The target is a murein L,D-transpeptidase catalytic domain family protein from Bdellovibrio.

Target sequence: MKPLYGLAALAFIAQPVYAGSSFYTRKSKGVLLYDLYRKAGVPTPALQRTFEFLDLNSEKEFKVRADERLVTKEITNKNYAVIIDFTKPSSSRRLYLLNLNTGAVEKFYVAHGVNTGDDDAEKFSNIPDSRKSSLGLYLTGGSYVGKHGESLYLYGLEKSNDRAFERAIVMHGATYVSMDFLDKYGRMGRSWGCPAVSQQIIKKLIPLLKDGAVVYAYHKDLMPVAVTSPTVQNVGNNKGSTTDNSNNVMPEEIEP

Starting minibinder: GITKEELEDKLRKVIREAFDAGASLKETFNIADDFANKYADYFDEEEHFNILESVFEEVAKEY

Structure prediction before any mutation:
């Protein structure tokens, strides 16, 4: 914070550098990425939260919860981000893959948890075994092969989702996310809280998103009143809803 | 607890009753899906979904 924004002198001289380093000022072929994403239908509040998180935290290390311990992570993949708009039903392509270099947007289907709702995503939880999806910012980890095939680790960065790793909430493929399922039943199937995509799409997403990309699960009516501060400092190490580091200082790295 | 076979039998009954009552394919699947969720603790997610889908497709062929 202070090295980047606490220097008032940077506002005097660094305005061009500061503006040039912001995701709000990135362009593709003369057009702001921000405007390209909005034109593609990305919800403005979700886009703003994602850009502000990226702008504030791209030069920071931070602790994230991995089961009973904290691990040091950083945003190491700034080529792509994902926004999931849970305001929309599962029958809509509500996962937005954002190319942060070109402004391209691809849209995919994504399932929510069985206890989150039927077609509409209505209920969310960070509680283990709730079988509900969670809202908030995530950071991606590496991939692994599990019962769902190749899957992408997710670390929750907010009190609303900071138990994601403990809950084994991952991005994975599923047979119940398909056009055939949608045509038969009028919605996608449901996971136990994971953001599940089609078997074809998970093969695309993992190489693009692995190792430190931002994923934001958004709902226009269920998010806390505007969170204007970076939430990375509040990603805690407690069992409860808080993931805050106890002294608001740079957390010590936790070794295996 | 419940075995796979016991859940399958319960699902067949629920699905048949819904179809017999005139529920659409989509309505019947939602009823079965919600019913099966009550027993989700006994199976992993993939097996639980496979049980639901397999039994649903089996019974739906009868209608």
């Amino acid at each position: 914070m202070k090295p980047l924004y606490g220097l008032a002198a940077l506002a005097f001289i660094a305005q061009p550098v500061y503006a040039g380093s912001s995701f709000y000022t990135r362009k593709s072929k003369g057009v702001l990425l921000y405007d390209l994403y909005r034109k593609a239908g990305v919800p403005t509040p979700a886009l703003q939260r994602t850009f502000e998180f990226l702008d504030l935290n791209s030069e920071k290390e931070f602790k994230v919860r991995a089961d009973e311990r904290l691990v040091t992570k950083e945003i190491t993949n700034k080529n792509y981000a994902v926004i999931i708009d849970f305001t929309k039903p599962s029958s809509s392509r509500r996962l937005y893959l954002l190319n942060l270099n070109t402004g391209a947007v691809e849209k995919f289907y994504v399932a929510h948890g069985v206890n989150t709702g039927d077609d509409d995503a209505e209920k969310f939880s960070n509680i283990p075994d709730s079988r509900k999806s969670s809202l908030g910012l995530y950071l991606t980890g590496g991939s692994y092969v599990g019962k769902h095939g190749e899957s992408l680790y997710l670390y929750g960065l907010e009190k609303s989702n900071d138990r994601a790793f403990e809950r084994a909430i991952v991005m994975h493929g599923a047979t119940y996310v398909s056009m055939d399922f949608l045509d038969k039943y009028g919605r996608m199937g449901r996971s136990w809280g994971c953001p599940a995509v089609s078997q074809q799409i998970i093969k695309k997403l993992i190489p693009l998103l692995k190792d430190g990309a931002v994923v934001y699960a958004y709902h226009k009516d269920l998010m806390p009143v505007a969170v204007t501060s970076p939430t990375v400092q509040n990603v805690g190490n407690n069992k409860g809803s808080t993931t805050d580091n106890s002294n608001n200082v740079m957390p010590e790295e936790i070794e295996p | 607890g419940i075995t796979k076979e016991e859940l399958e039998d319960k699902l067949r009954k629920v699905i048949r009753e819904a179809f017999d009552a005139g529920a659409s394919l989509k309505e019947t699947f939602n009823i079965a899906d919600d019913f099966a969720n009550k027993y989700a603790d006994y199976f992993d997610e993939e097996e639980h979904f496979n049980i639901l889908e397999s039994v649903f497709e089996e019974v739906a062929k009868e209608y």

All structures and binding outcomes here are computed predictions, and none has been measured.

## Mutant 1: E17K, N37E

Problem: The binder changes E to K at position 17 and N to E at position 37. E17 has no stable target contact, while N37 rests against target V114 and hydrogen-bonds to N115. What's the verdict?

Solution: Unfavorable, with much weaker predicted binding and no reliable pose. Disturbing N37's contacts is the likelier cause, though the edits are not separated. The starting design remains the parent, the best design so far.

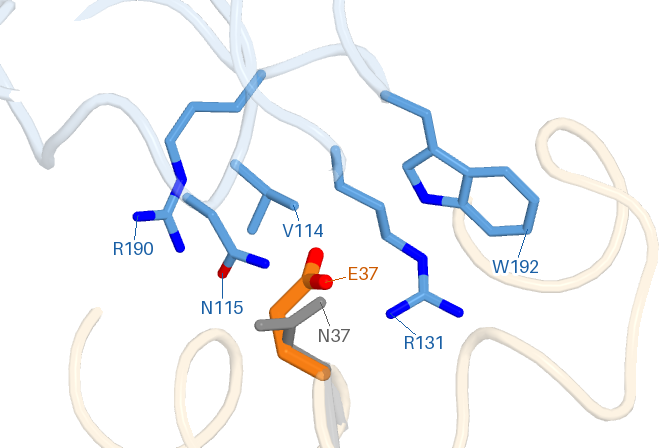
N37E overlaid on the parent's pose, with the old side chain gray, the new one orange, and target residues including V114 and N115 blue. In every panel, a dashed line is a polar contact in that particular model; the description keeps to bonds found in a majority of the models.

## Mutant 2: E45T, E46Y

Problem: In helix 3, binder E45 touches target H148, S191 and W192 and hydrogen-bonds to Y176, while binder E46 grazes H148. Could E to T at position 45 and E to Y at position 46 tighten the hold?

Solution: No, the predicted hold is far looser, and the binder cannot be placed confidently. Threonine may be too short to replace E45's contacts, or the new tyrosine may interfere.

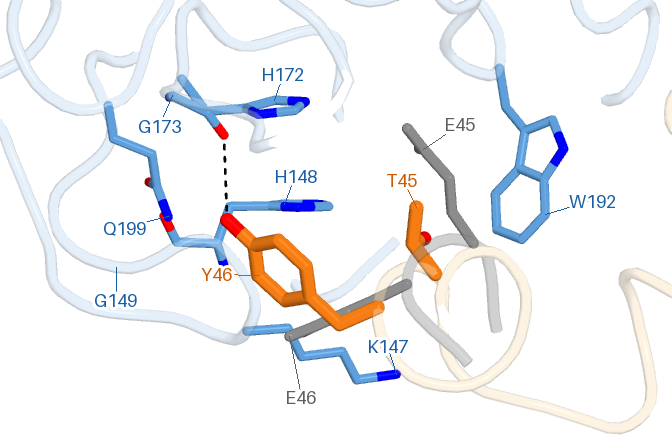
E45T and E46Y near target K147, H148 and W192.

## Mutant 3: F29W, N37T

Problem: Helix 2 changes F to W at position 29 and N to T at position 37. F29 lies against target F181 and Y185, and N37 meets target V114 and N115. Would this compromise the hold?

Solution: Unlikely; the predicted hold is about the same, and the parent stays. W29 keeps both aromatic partners, suggesting room for a larger ring. T37 still touches V114 but loses the hydrogen bond to N115.

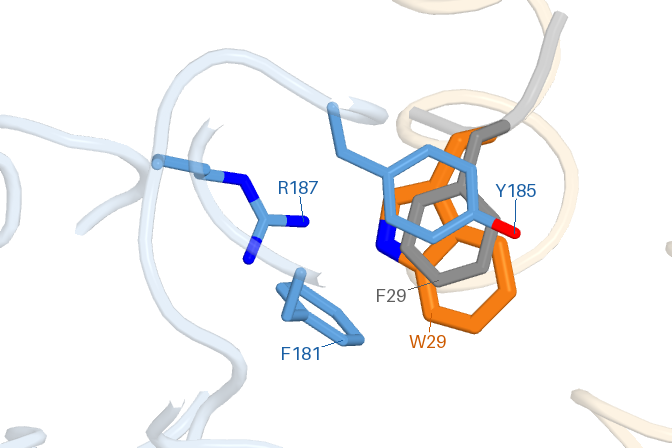
F29W beside target F181, Y185 and R187.

## Mutant 4: F29K

Problem: What happens with F to K at position 29, replacing the binder ring that meets target F181 and Y185?

Solution: Predicted binding deteriorates, and no dependable pose emerges. A flexible, charged lysine is probably a poor partner for two aromatic rings.

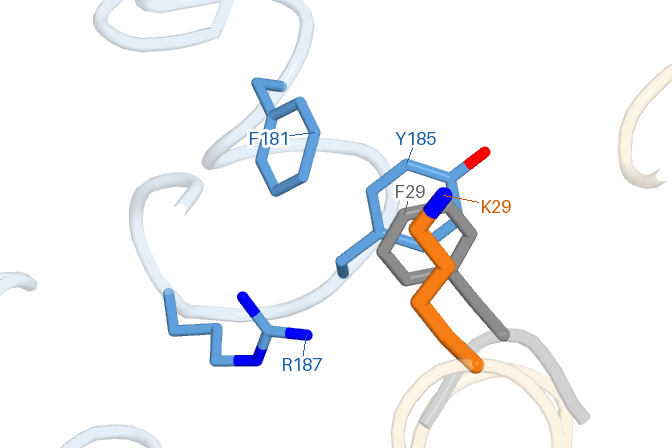
F29K with target F181, Y185 and R187.

## Mutant 5: F29K, F49E

Problem: F to K at position 29 now comes with F to E at position 49. Both binder rings touch target F181, with F29 also reaching Y185 and F49 reaching Y176. What is the expected effect?

Solution: Binding is expected to diminish sharply, and the pose is uncertain. The drop exceeds that of F29K alone, suggesting that F49's nonpolar packing matters too.

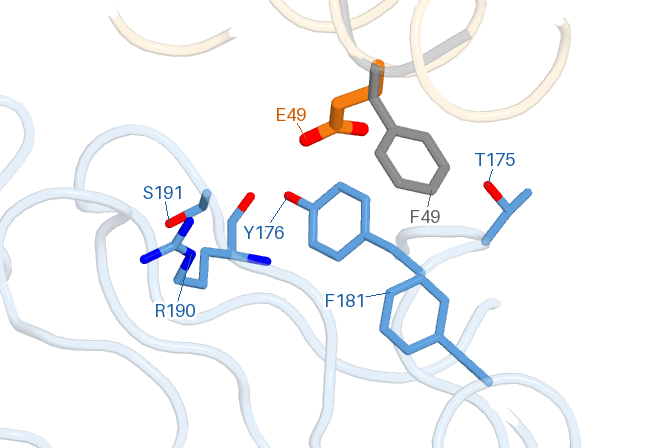
F49E overlaid on the parent's pose near target Y176 and F181.

## Mutant 6: L25V, D34N

Problem: Helix 2 changes L to V at position 25 and D to N at position 34. L25 grazes target K184, and D34 forms a salt bridge with target R190 while sitting close to target D118. What's the verdict?

Solution: Favorable, with much stronger predicted binding, so this becomes the parent. N34 hydrogen-bonds to both D118 and R190, and binder N30 gains a hydrogen bond to D118. V25 still only grazes K184. Relief of the repulsion between two acids is the likely reason, though neither edit is tested alone.

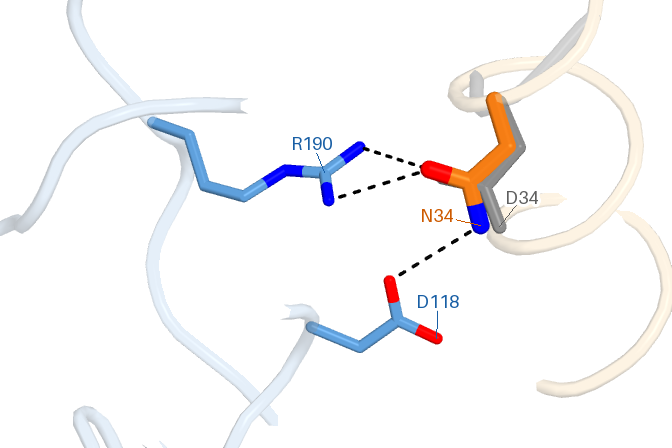
D34N with target D118 and R190, the old binder overlaid on the new pose.

## Mutant 7: F29Y, Y39R

Problem: Binder F29 sits against target F181 and Y185, whereas binder Y39 has no lasting contact. Could F to Y at position 29 and Y to R at position 39 tighten the hold?

Solution: No, the modelled hold is looser. Y29 keeps the same partners and R39 finds none, so the contacts do not explain the loss.

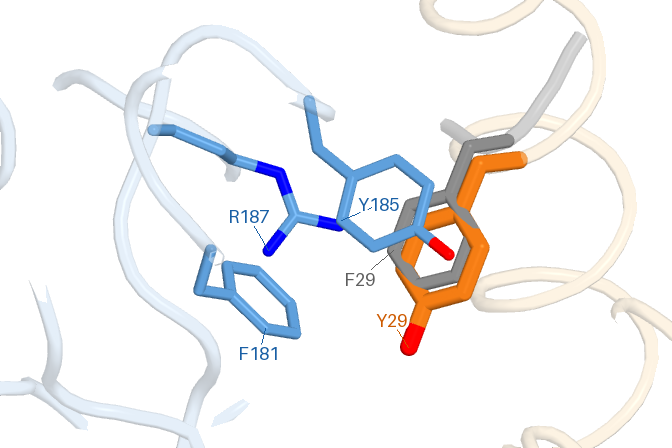
F29Y alongside target F181, Y185 and R187.

## Mutant 8: N30D, F35V

Problem: Helix 2 changes N to D at position 30 and F to V at position 35. N30 hydrogen-bonds to target D118 and R187, and F35 has no regular target partner. Would this compromise the hold?

Solution: Yes, severely, according to the prediction. D30 forms a salt bridge with R187 but puts a negative charge beside D118, which probably costs more than the bridge returns. V35 stays out of contact, though losing a ring might unsettle the binder's fold.

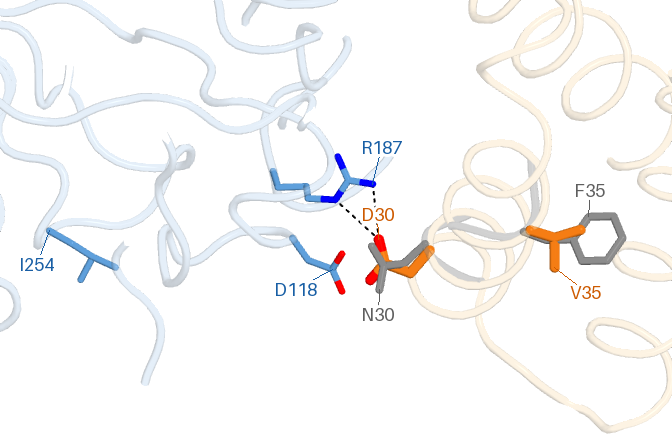
N30D and F35V with target D118, R187 and I254.

## Mutant 9: Y39F

Problem: Binder Y39, in helix 2, makes no consistent target contact. What happens with Y to F at position 39?

Solution: Predicted binding stays level, and the parent is kept. F39 does not engage the target either, so the hydroxyl appears dispensable.

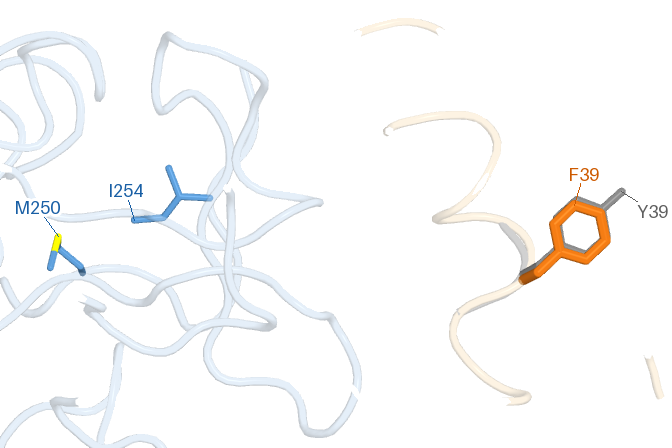
Y39F with target M250 and I254.

## Mutant 10: K26S, Y39M

Problem: Binder K26 lies along target K184, Y185 and G186, while binder Y39 has no fixed partner. What should we expect from K to S at position 26 and Y to M at position 39?

Solution: Binding is expected to diminish. S26 reaches only Y185, M39 makes no stable contact, and binder E57 loses its salt bridge to K184. Lysine's long chain probably supplies packing that serine cannot, although M39 may share the blame.

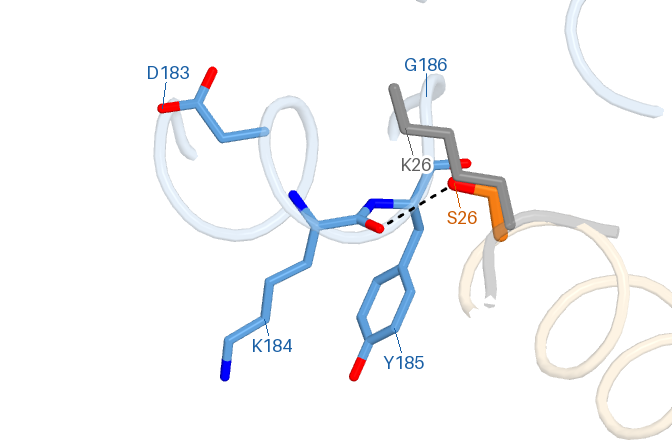
K26S beside target K184, Y185 and G186.

## Mutant 11: A60E

Problem: Binder A60, near the end of helix 3, has no persistent target contact. What's the verdict on A to E at position 60?

Solution: Favorable, with stronger predicted binding, and the edit joins the parent. E60 takes over the salt bridge to target K184 from binder E57, and binder V25 settles against target K184 and Y185. Position 60 may simply offer a better approach to that lysine.

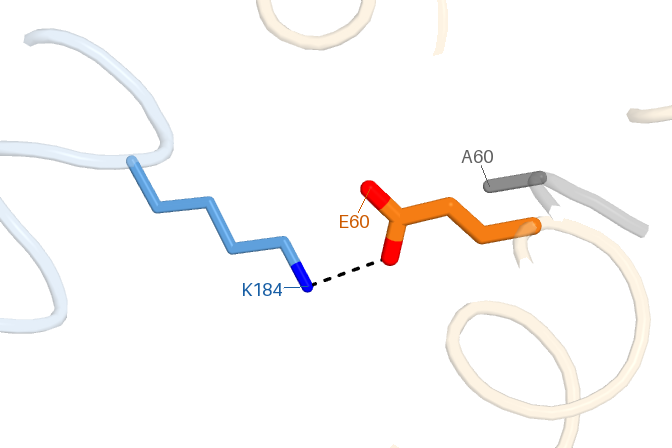
A60E with target K184.

## Mutant 12: E53M, E57Q

Problem: Helix 3 changes E to M at position 53 and E to Q at position 57. E53 lacks a steady partner, and E57 now only brushes target K184. Could this tighten the hold?

Solution: Yes, the predicted hold is tighter, and both edits carry forward. M53 nestles against target F181 and Y185, Q57 grazes Y185, and binder H48 picks up contact with target W192. Methionine plausibly extends the nonpolar cover over the aromatic patch, though Q57 may also contribute.

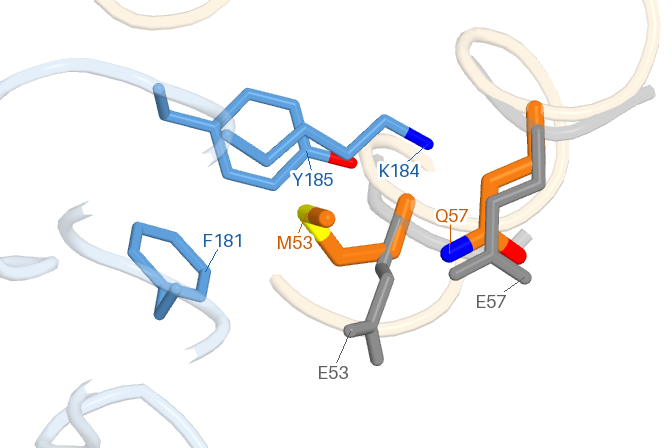
E53M and E57Q near target F181, K184 and Y185.

## Mutant 13: K26G, E60R

Problem: Binder K26 rests on target K184, Y185 and G186, and binder E60 pairs with K184. Would K to G at position 26 and E to R at position 60 compromise the hold?

Solution: Yes, the computed hold is far weaker, with no trustworthy pose. Either edit could be responsible: glycine removes packing and tends to destabilize helices, while arginine would face a like charge in K184.

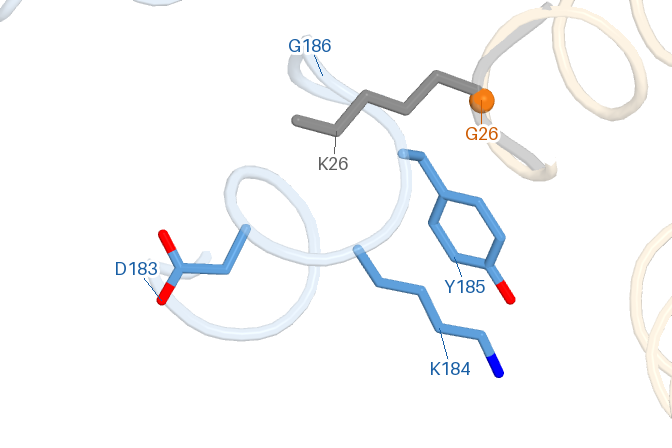
K26G overlaid on the parent's pose near target K184, Y185 and G186.

## Mutant 14: E45N

Problem: In the current parent, binder E45 leans on target W192 and hydrogen-bonds to its backbone. What happens with E to N at position 45?

Solution: Predicted binding deteriorates sharply. N45 still touches W192, but the hydrogen bond disappears, as does binder H48's contact with that tryptophan. Asparagine is probably too short to reach the backbone and too small to compensate through packing.

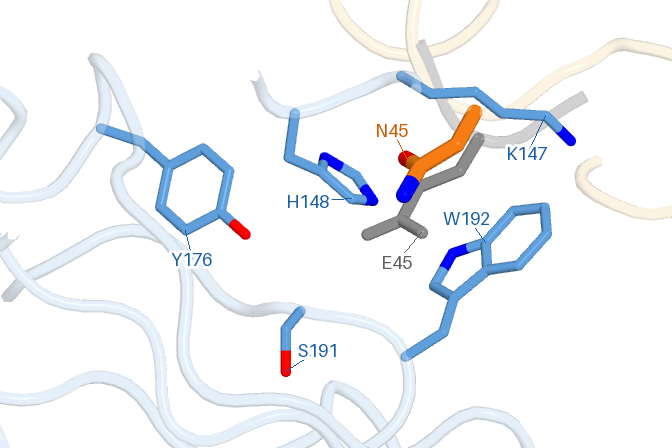
E45N among target Y176, S191 and W192.

## Mutant 15: D41E, E45F

Problem: Binder D41 forms a salt bridge with target R131, and binder E45 holds target W192. What is the expected effect of D to E at position 41 and E to F at position 45?

Solution: No real change is expected, so the parent stays. E41 only skims R131, and binder H48 loses contact with W192. F45 lacks the backbone hydrogen bond but presses against target Y176, S191 and W192, and this broader packing may offset the losses.

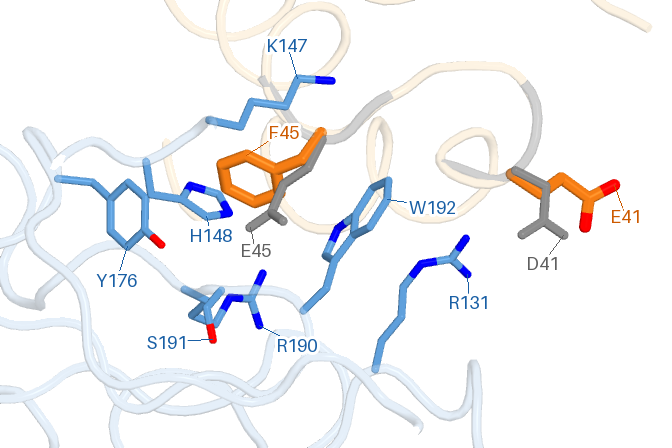
E45F and D41E with target R131, Y176, S191 and W192.

## Mutant 16: V25Q, N34Q

Problem: Binder V25 touches target K184 and Y185, and binder N34 hydrogen-bonds to target D118 and R190. What's the verdict on V to Q at position 25 and N to Q at position 34?

Solution: Unfavorable, with much weaker predicted binding. Q25 keeps only K184, Q34 keeps only D118, and binder N30 lets go of D118. The longer amide at 34 may distort the hydrogen-bond network, though lost packing at 25 could matter too.

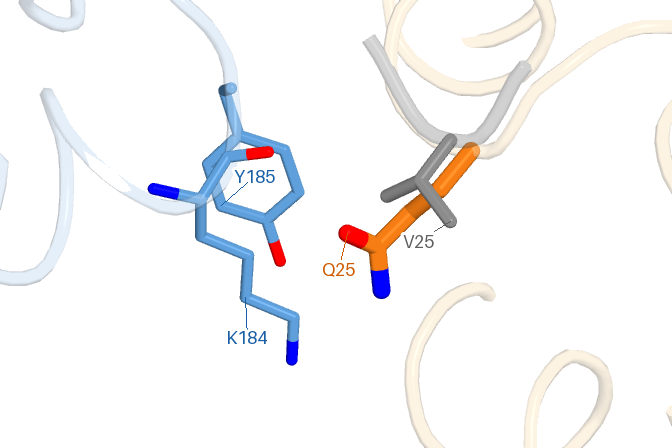
V25Q beside target K184 and Y185.

## What this target wants

The best design is mutant 12, which carries L25V, D34N, E53M, E57Q and A60E. It has a confidently modelled interface and far stronger predicted binding than the start.

Final sequence: GITKEELEDKLRKVIREAFDAGASVKETFNIADNFANKYADYFDEEEHFNILMSVFQEVEKEY

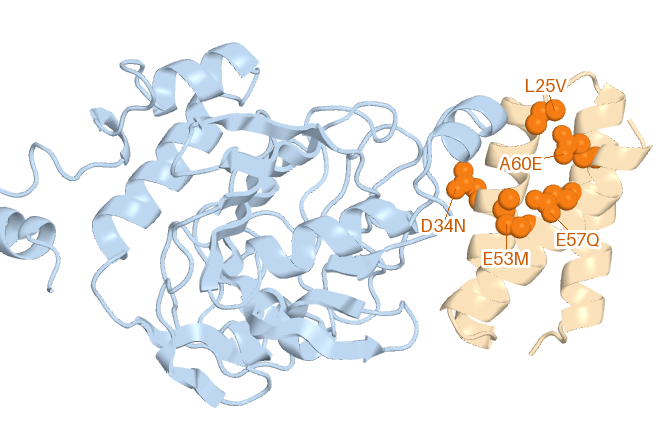
The final complex, with the target pale blue, the binder pale orange and side chains that differ from the start as orange spheres.

The predictions favor nonpolar cover for target Y176, F181 and Y185, supplied by binder V25, F29, F49, M53 and F56, with the long chain of K26 alongside. Tryptophan appears tolerated at 29, but designs with charges at 29 or 49, or a small residue at 26, fare worse.

Near target D118, they favor neutral asparagines at binder positions 30 and 34, which can hydrogen-bond to both that acid and a neighboring arginine. Aspartate at either position, or glutamine at 34, looks best avoided, although each comparison involves a second edit. Acids fit elsewhere: binder D33 pairs with target R187 and R190, D41 with target R131, and E60 with target K184.

Binder N37 meets target V114 and N115, where threonine seems acceptable and glutamate is suspect. Finally, binder A40, E45 and H48 surround target W192. At 45, the predictions favor a glutamate that reaches the target's backbone, or possibly a broadly packing ring, over a short polar side chain.